# Reading a nanobody interface on a Clan AA aspartic protease

The starting design is a 126-residue nanobody that rests against a Clan AA aspartic protease through all three of its CDR loops. The structures and binding effects described here are computed predictions, however plausible, and none has been measured.

Target sequence: MGYARVKGLIGRRKGEGEEVEFLVDTGAFYTIIPPTLAERLHVKAVEVTELTLADKRRVMAGVTVAYIKLLDREGDLPIAIMDSPEPLLGATTLEGLGLKVDPVTGKLEHSRPYGLATL

Starting nanobody: EVQLVESGGGLVQPGGSLRLSCAASGRSLLLYNTAWYRQAPGKGRELVAGINIIGGTEYADSVKGRFTISRDNAKNTLYLQMNSLRPEDTAVYYCAAAEAKVPRLGVYEESDYDYWGQGTLVTVSS

In silico complex, binder last:
Amino acid sequence: MGYARVKGLIGRRKGEGEEVEFLVDTGAFYTIIPPTLAERLHVKAVEVTELTLADKRRVMAGVTVAYIKLLDREGDLPIAIMDSPEPLLGATTLEGLGLKVDPVTGKLEHSRPYGLATL
Amino acid sequence: EVQLVESGGGLVQPGGSLRLSCAASGRSLLLYNTAWYRQAPGKGRELVAGINIIGGTEYADSVKGRFTISRDNAKNTLYLQMNSLRPEDTAVYYCAAAEAKVPRLGVYEESDYDYWGQGTLVTVSS
């Protein structure tokens, strides 16, 4: 099974930002962008803190909210800013937008009706 | 570790409104699922409303349509807007936080919350 990649918009707020190709990593809790991308987008951490990753590594990361649009869904979602060779699309963004990745095609699909919380 | 302080409680007449605030310090609320609980005299503590790190909300049936939970991440503060207050809403209201380790969008159980404020009293009485 190959790795899925999806394109989306990310920025400080709706109407700002750029298109980014994310590597889908549902084992990552937060969507992750590298500091160089965060600086370009003018996305600033509200806190720099130690996070424990899914593989149990502990890393220092900025945390903040960013505007994200994937497919036809958009919202302000929590992200981490930390070293990464490429932007990673994490579970909170997919859950927040009601999206899933089809494991066969690697494409984004709706996982729930938009506007309903997955409670 | 996060510290929580509630404010905004008081005496209000039936049909009135109050806005509760829960100021967080020590850690960003971006790291926590958060909720309001309440405890009336002689009763157990019950969920009023919850909001998770991705903005998903839930409400007790008894407050739906009257109460609104919200969060201001820039101020690191959780809110509860309480409208159309009734005498049965009289209780001590508590702010609670649970570290978000997986996007957990289901019903939050009281035991999932590790951090609690001291509470603020709301009295609804004529």

Residues are numbered sequentially along each chain, without an antibody numbering scheme. In CDR1, Arg27 forms a salt bridge with target Glu47, Ser28 makes a backbone hydrogen bond to it, and Leu30 lies on target strand residues Val46, Val63, Thr64 and Val65. In CDR2, Ile53 meets target Phe29 and Glu58 meets target Leu119, while Ile54 spans a target strand (Leu77, Pro78) and helix (Thr92, Glu95, Gly96). In CDR3, Pro103 touches target Phe29, Ala91 and Thr92. Nearby Leu105 lies against target Glu95, Thr118 and Leu119, with a backbone hydrogen bond to the last.

Each round alters the template, meaning the best design so far.

## Round 1: I54V

What happens when Ile54 in CDR2 is shortened to valine?

Prediction: Computed binding is about the same, and the template stays. Valine loses target Glu95 but keeps Leu77, Pro78, Thr92 and Gly96, suggesting that a smaller branched hydrophobe covers this patch adequately.

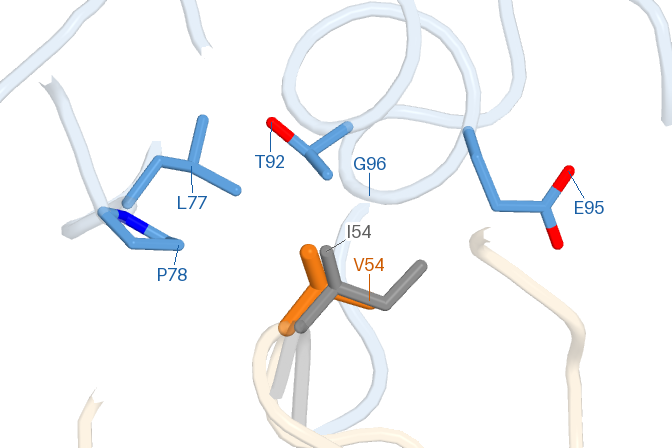
I54V, with the old side chain in gray, the new one in orange, and target Leu77, Pro78, Thr92, Glu95 and Gly96 in blue. Here and below, any dashes link polar atoms that lie close in one sampled model; the discussion ignores those that don't recur across predictions.

## Round 2: V102D

How does aspartate fare in place of CDR3's Val102?

Prediction: The variant matches the template in silico and is not adopted. Either residue only grazes target Phe29, so the charge may stay in water. Binder Leu105 loses contact with target Thr118 at no evident cost.

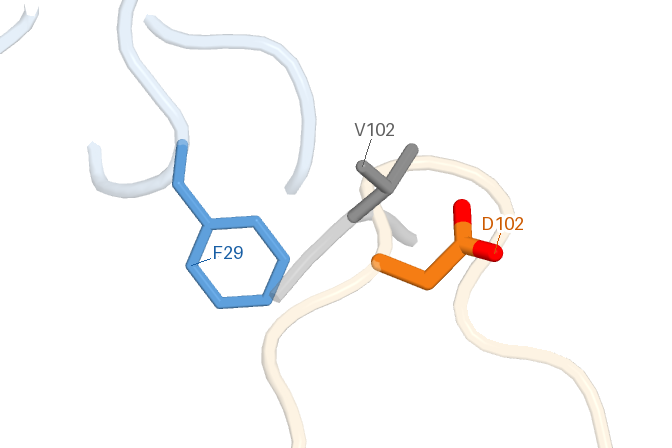
V102D beside target Phe29.

## Round 3: L31V/L105E

What follows from pairing valine at CDR1 position 31 with glutamate at CDR3 position 105?

Prediction: The pair is predicted to bind more weakly and is dropped. Val31 settles on target Val63, where leucine brushed a wider area, while Glu105 loses leucine's packing and backbone hydrogen bond. Binder Ile53 gains target Tyr30, and binder Ile54 loses target Leu77. Repulsion from target Glu95 is a plausible cause, although neither substitution is isolated.

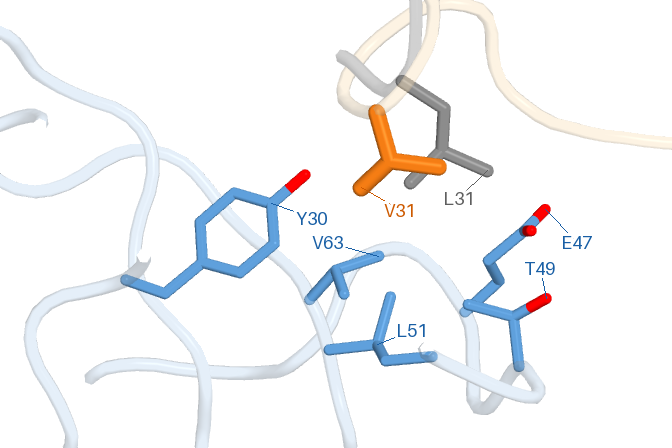
L31V with target Tyr30, Glu47, Thr49, Leu51 and Val63.

## Round 4: I53Y

What does tyrosine do in place of CDR2's Ile53?

Prediction: The modelled interface deteriorates sharply, so isoleucine stays. Ile53 rests on target Phe29, whereas the tyrosine variant cannot be placed reliably on the target. The larger ring may not fit there.

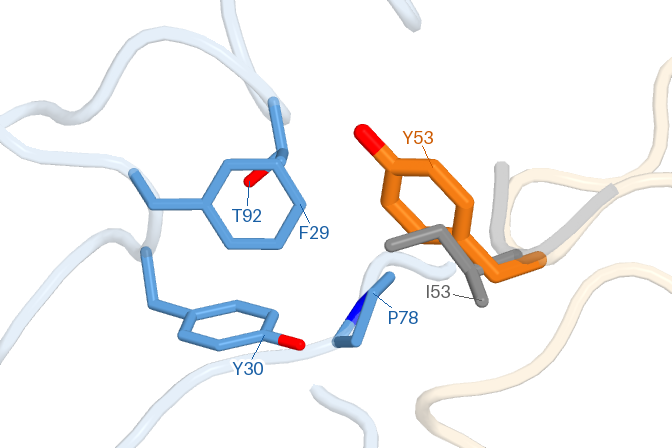
I53Y with target Phe29, Tyr30, Pro78 and Thr92.

## Round 5: K101Y

How does the design respond when Lys101 in CDR3 becomes tyrosine?

Prediction: It underperforms in silico, and lysine is retained. Both side chains merely skim target Phe29, so the substitution removes a charge without adding firm packing. Binder Ile54 also loses target Leu77, which may contribute.

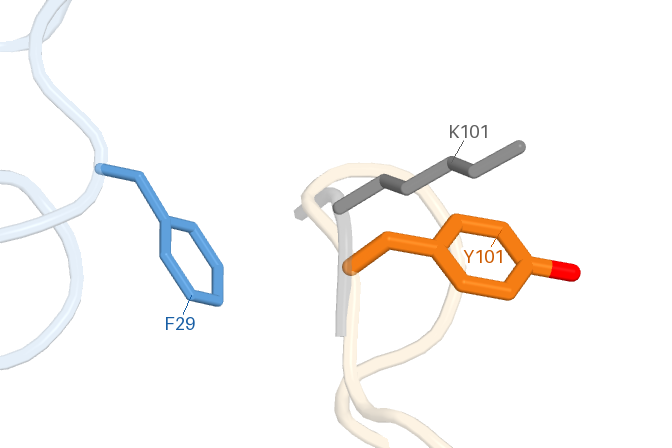
K101Y beside target Phe29.

## Round 6: L30I

What comes of exchanging CDR1's Leu30 for its isomer, isoleucine?

Prediction: Predicted binding is stronger, and L30I enters the template. Both residues touch target Val46, Val63, Thor64 and Val65, so the contacts do not explain the gain. Branching closer to the backbone may suit this largely nonpolar strand surface.

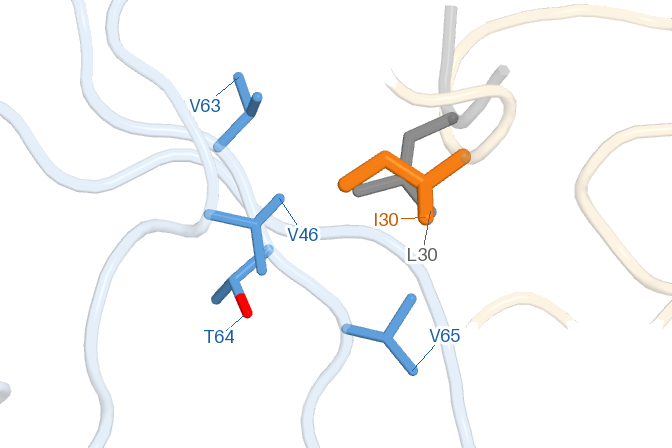
L30I with target Val46, Val63, Thr64 and Val65.

## Round 7: S28N/I53A

What if Ser28 in CDR1 becomes asparagine while Ile53 in CDR2 becomes alanine?

Prediction: The predicted effect is strongly negative, and both are discarded. In the template, Ser28 makes a backbone hydrogen bond to target Glu47, and binder Ile53 touches target Phe29 and Pro78. The variant has no dependable binding arrangement. Alanine may leave a hydrophobic gap, but S28N could also be responsible.

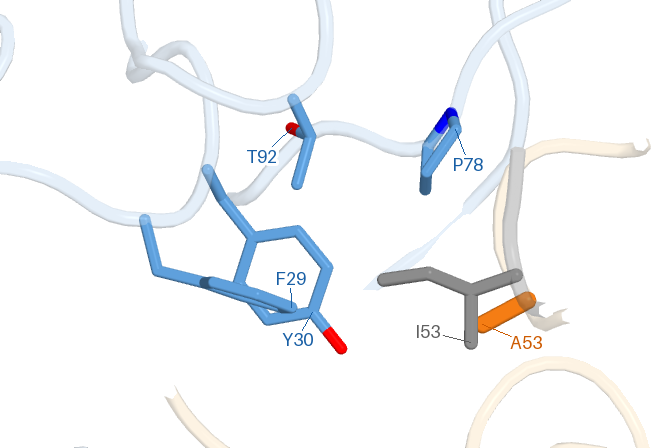
I53A with target Phe29, Tyr30, Pro78 and Thr92.

## Round 8: P103A

How does alanine compare with proline at CDR3 position 103?

Prediction: Modelled binding is weaker, so proline remains. Its ring lies against target Phe29, Ala91 and Thr92, while alanine finds no lasting partner. Binder Leu31 also loses target Tyr30, although binder Ile54 and Glu58 gain target Pro78 and Leu119, respectively. Proline probably supplies both packing and loop stiffness.

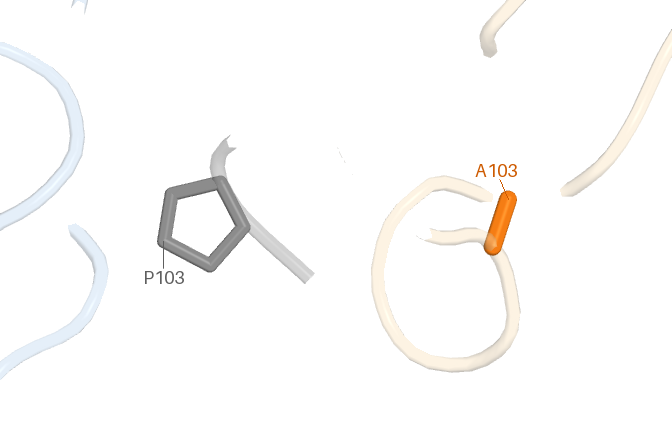
P103A, with the old binder laid onto the new pose and no target residue close enough to draw.

## Round 9: E99K/D112E

What results when CDR3 takes lysine at position 99 and glutamate at position 112?

Prediction: The pair outperforms the template in silico, and both are carried forward. Glu99 has no stable target contact, whereas Lys99 just reaches target Thr49 and Glu50. Position 112 makes no lasting contact in either form. A positive charge near target Glu50 may help, but this round cannot separate the two substitutions.

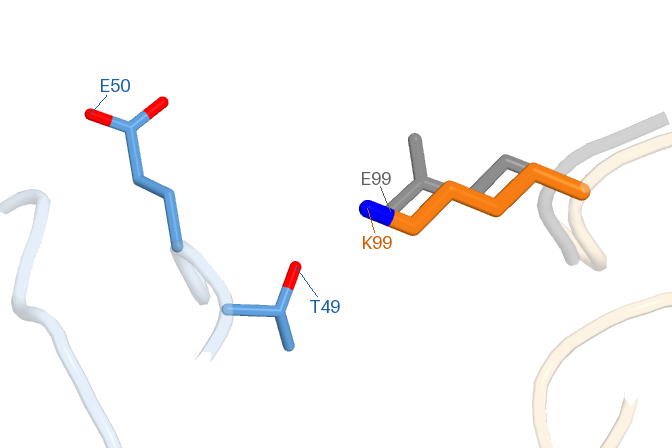
E99K with target Thr49 and Glu50.

## Round 10: R27N/I53Y

How does asparagine at CDR1 position 27 combine with tyrosine at CDR2 position 53?

Prediction: Predicted binding is far weaker, and the template stands. There, Arg27 forms a salt bridge with target Glu47 and a hydrogen bond to target Thr49, while binder Ile53 touches target Tyr30. The variant yields no trustworthy placement. I53Y has that effect alone in round 4, so the cost of R27N is unknown.

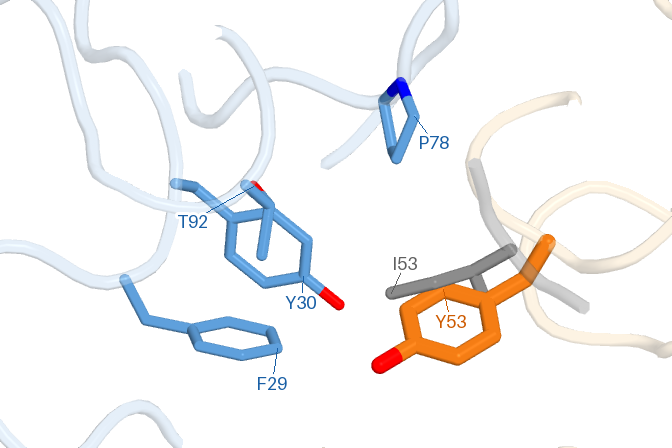
I53Y amid target Phe29, Tyr30, Pro78 and Thr92.

## Round 11: I30L/I54V

What happens when CDR1 position 30 returns to leucine and CDR2 position 54 becomes valine?

Prediction: The computed effect is roughly neutral, and both isoleucines stay. Leu30 keeps target Thr64 and Val65 but loses Val63, while binder Val54 trades target Glu95 for Pro78. Given round 6, isoleucine's advantage at position 30 may depend on the surrounding sequence.

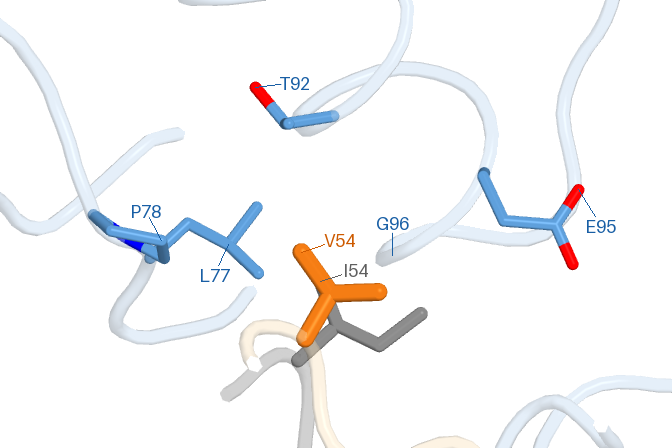
I54V with target Leu77, Pro78, Thr92, Glu95 and Gly96.

## Round 12: V102G

What is the effect of glycine in place of CDR3's Val102?

Prediction: Predicted binding is essentially unchanged, and valine is kept. Glycine, like valine and aspartate, only brushes target Phe29, suggesting that this side chain contributes little.

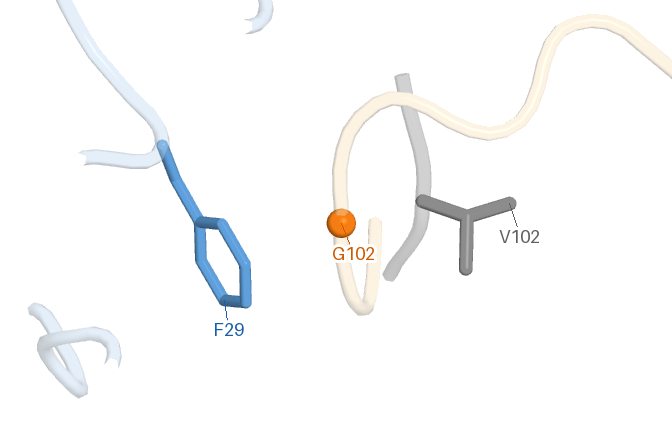
V102G beside target Phe29.

## Round 13: I54H

How does histidine fare at CDR2 position 54?

Prediction: It underperforms by a wide margin in silico and is rejected. Histidine keeps target Glu95 and Gly96 but loses Leu77 and Thr92, while binder Pro103 gains target Glu95. Isoleucine and valine both hold the lost contacts, so a polar ring seems poorly suited to this patch between strand and helix.

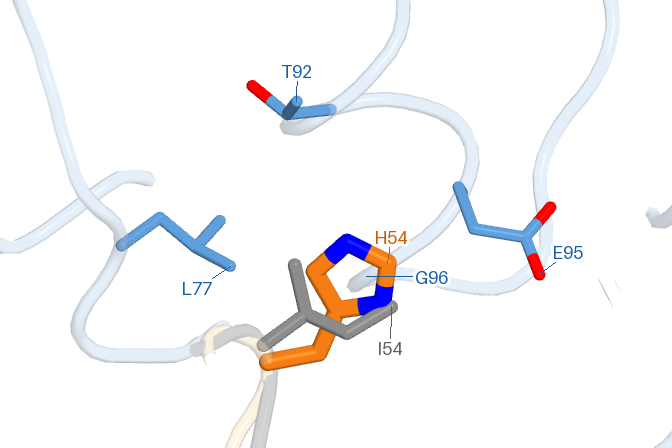
I54H with target Leu77, Thr92, Glu95 and Gly96.

## Round 14: K99Y

What follows when Lys99 in CDR3 becomes tyrosine?

Prediction: The predicted effect is negative, so lysine stays. Tyrosine lightly touches target Leu51 as well as Thr49 and Glu50, but offers Glu50 no opposite charge. A preference for positive charge here would also fit round 9.

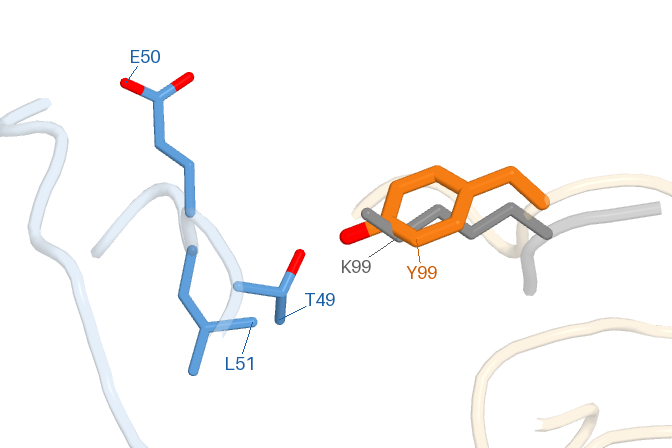
K99Y with target Thr49, Glu50 and Leu51.

## Round 15: A98V

What does valine do in place of Ala98, at the base of CDR3?

Prediction: The modelled interface improves, and A98V joins the template. Neither residue steadily touches the target, though binder Ile30 gains target Pro78 and loses target Val63. Direct contacts offer no explanation, but the extra bulk may adjust how the loops sit.

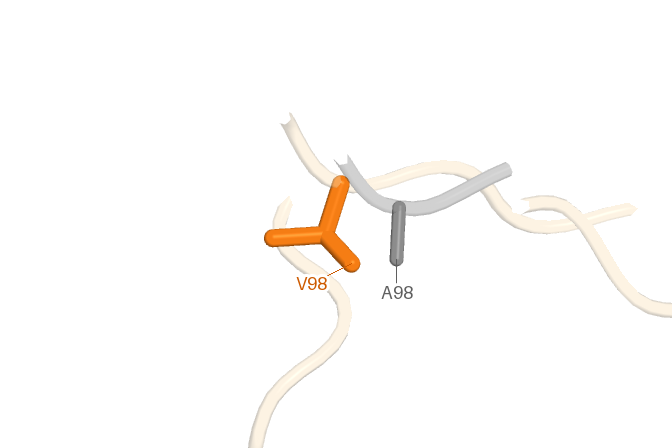
A98V, with no target residue near enough to draw.

## Round 16: L31F

How does phenylalanine compare with leucine at CDR1 position 31?

Prediction: The two perform about equally in silico, and leucine remains. The ring keeps target Tyr30 and Val63 and adds Thr49, Leu51, Pro78, Ile79 and Ala80. A broader footprint therefore need not mean tighter predicted binding.

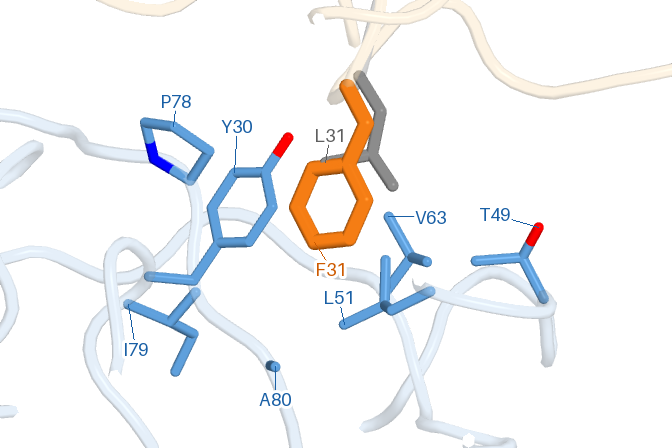
L31F with target Tyr30, Thr49, Leu51, Val63, Pro78, Ile79 and Ala80.

## The resulting design

The best design carries L30I/A98V/E99K/D112E. It is predicted to bind far more tightly than the starting nanobody, with a confidently modelled interface.

Final nanobody: EVQLVESGGGLVQPGGSLRLSCAASGRSLILYNTAWYRQAPGKGRELVAGINIIGGTEYADSVKGRFTISRDNAKNTLYLQMNSLRPEDTAVYYCAAVKAKVPRLGVYEESEYDYWGQGTLVTVSS

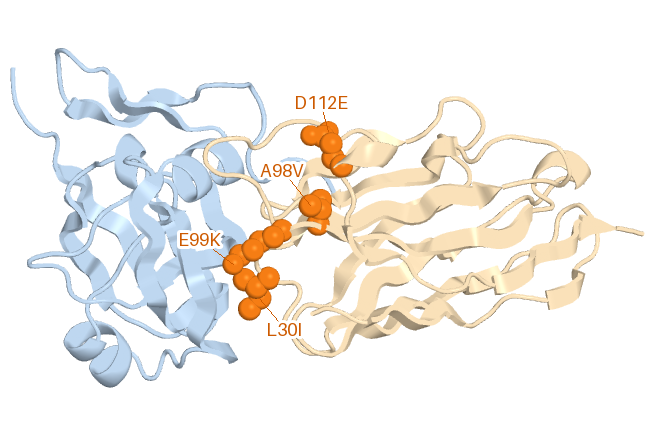
The whole final complex, with the target in pale blue, the binder in pale orange and side chains that differ from the start as orange spheres.

## What this target wants from a binder

The predictions favor branched hydrophobic side chains in CDR1 and CDR2. Binder Ile30 covers target Val46, Thr64, Val65 and Pro78, while leucine or phenylalanine at position 31 meets target Tyr30 and Val63. Position 54 suits isoleucine or valine against target Leu77, Thr92 and Gly96. Position 53 does best as isoleucine among the residues tried, although it is not a main contact in the final model.

In CDR3, the predictions favor keeping Pro103 against target Phe29 and, less certainly, Leu105 against target Phe29 and Glu95. Valine is preferred to alanine at position 98, apparently indirectly. Binder Val102 ends up touching target Phe29 and Thr52, but tolerates change in earlier templates.

Polar contacts run along a target strand. Binder Ser28 makes a backbone hydrogen bond to target Glu47, and the favored lysine at position 99 hydrogen-bonds to target Thr49 and the backbone of Glu50.

The predictions argue against tyrosine at binder positions 53, 99 and 101, histidine at 54 and alanine at 103. I53A and L105E are also suspect, though each appears only alongside another substitution.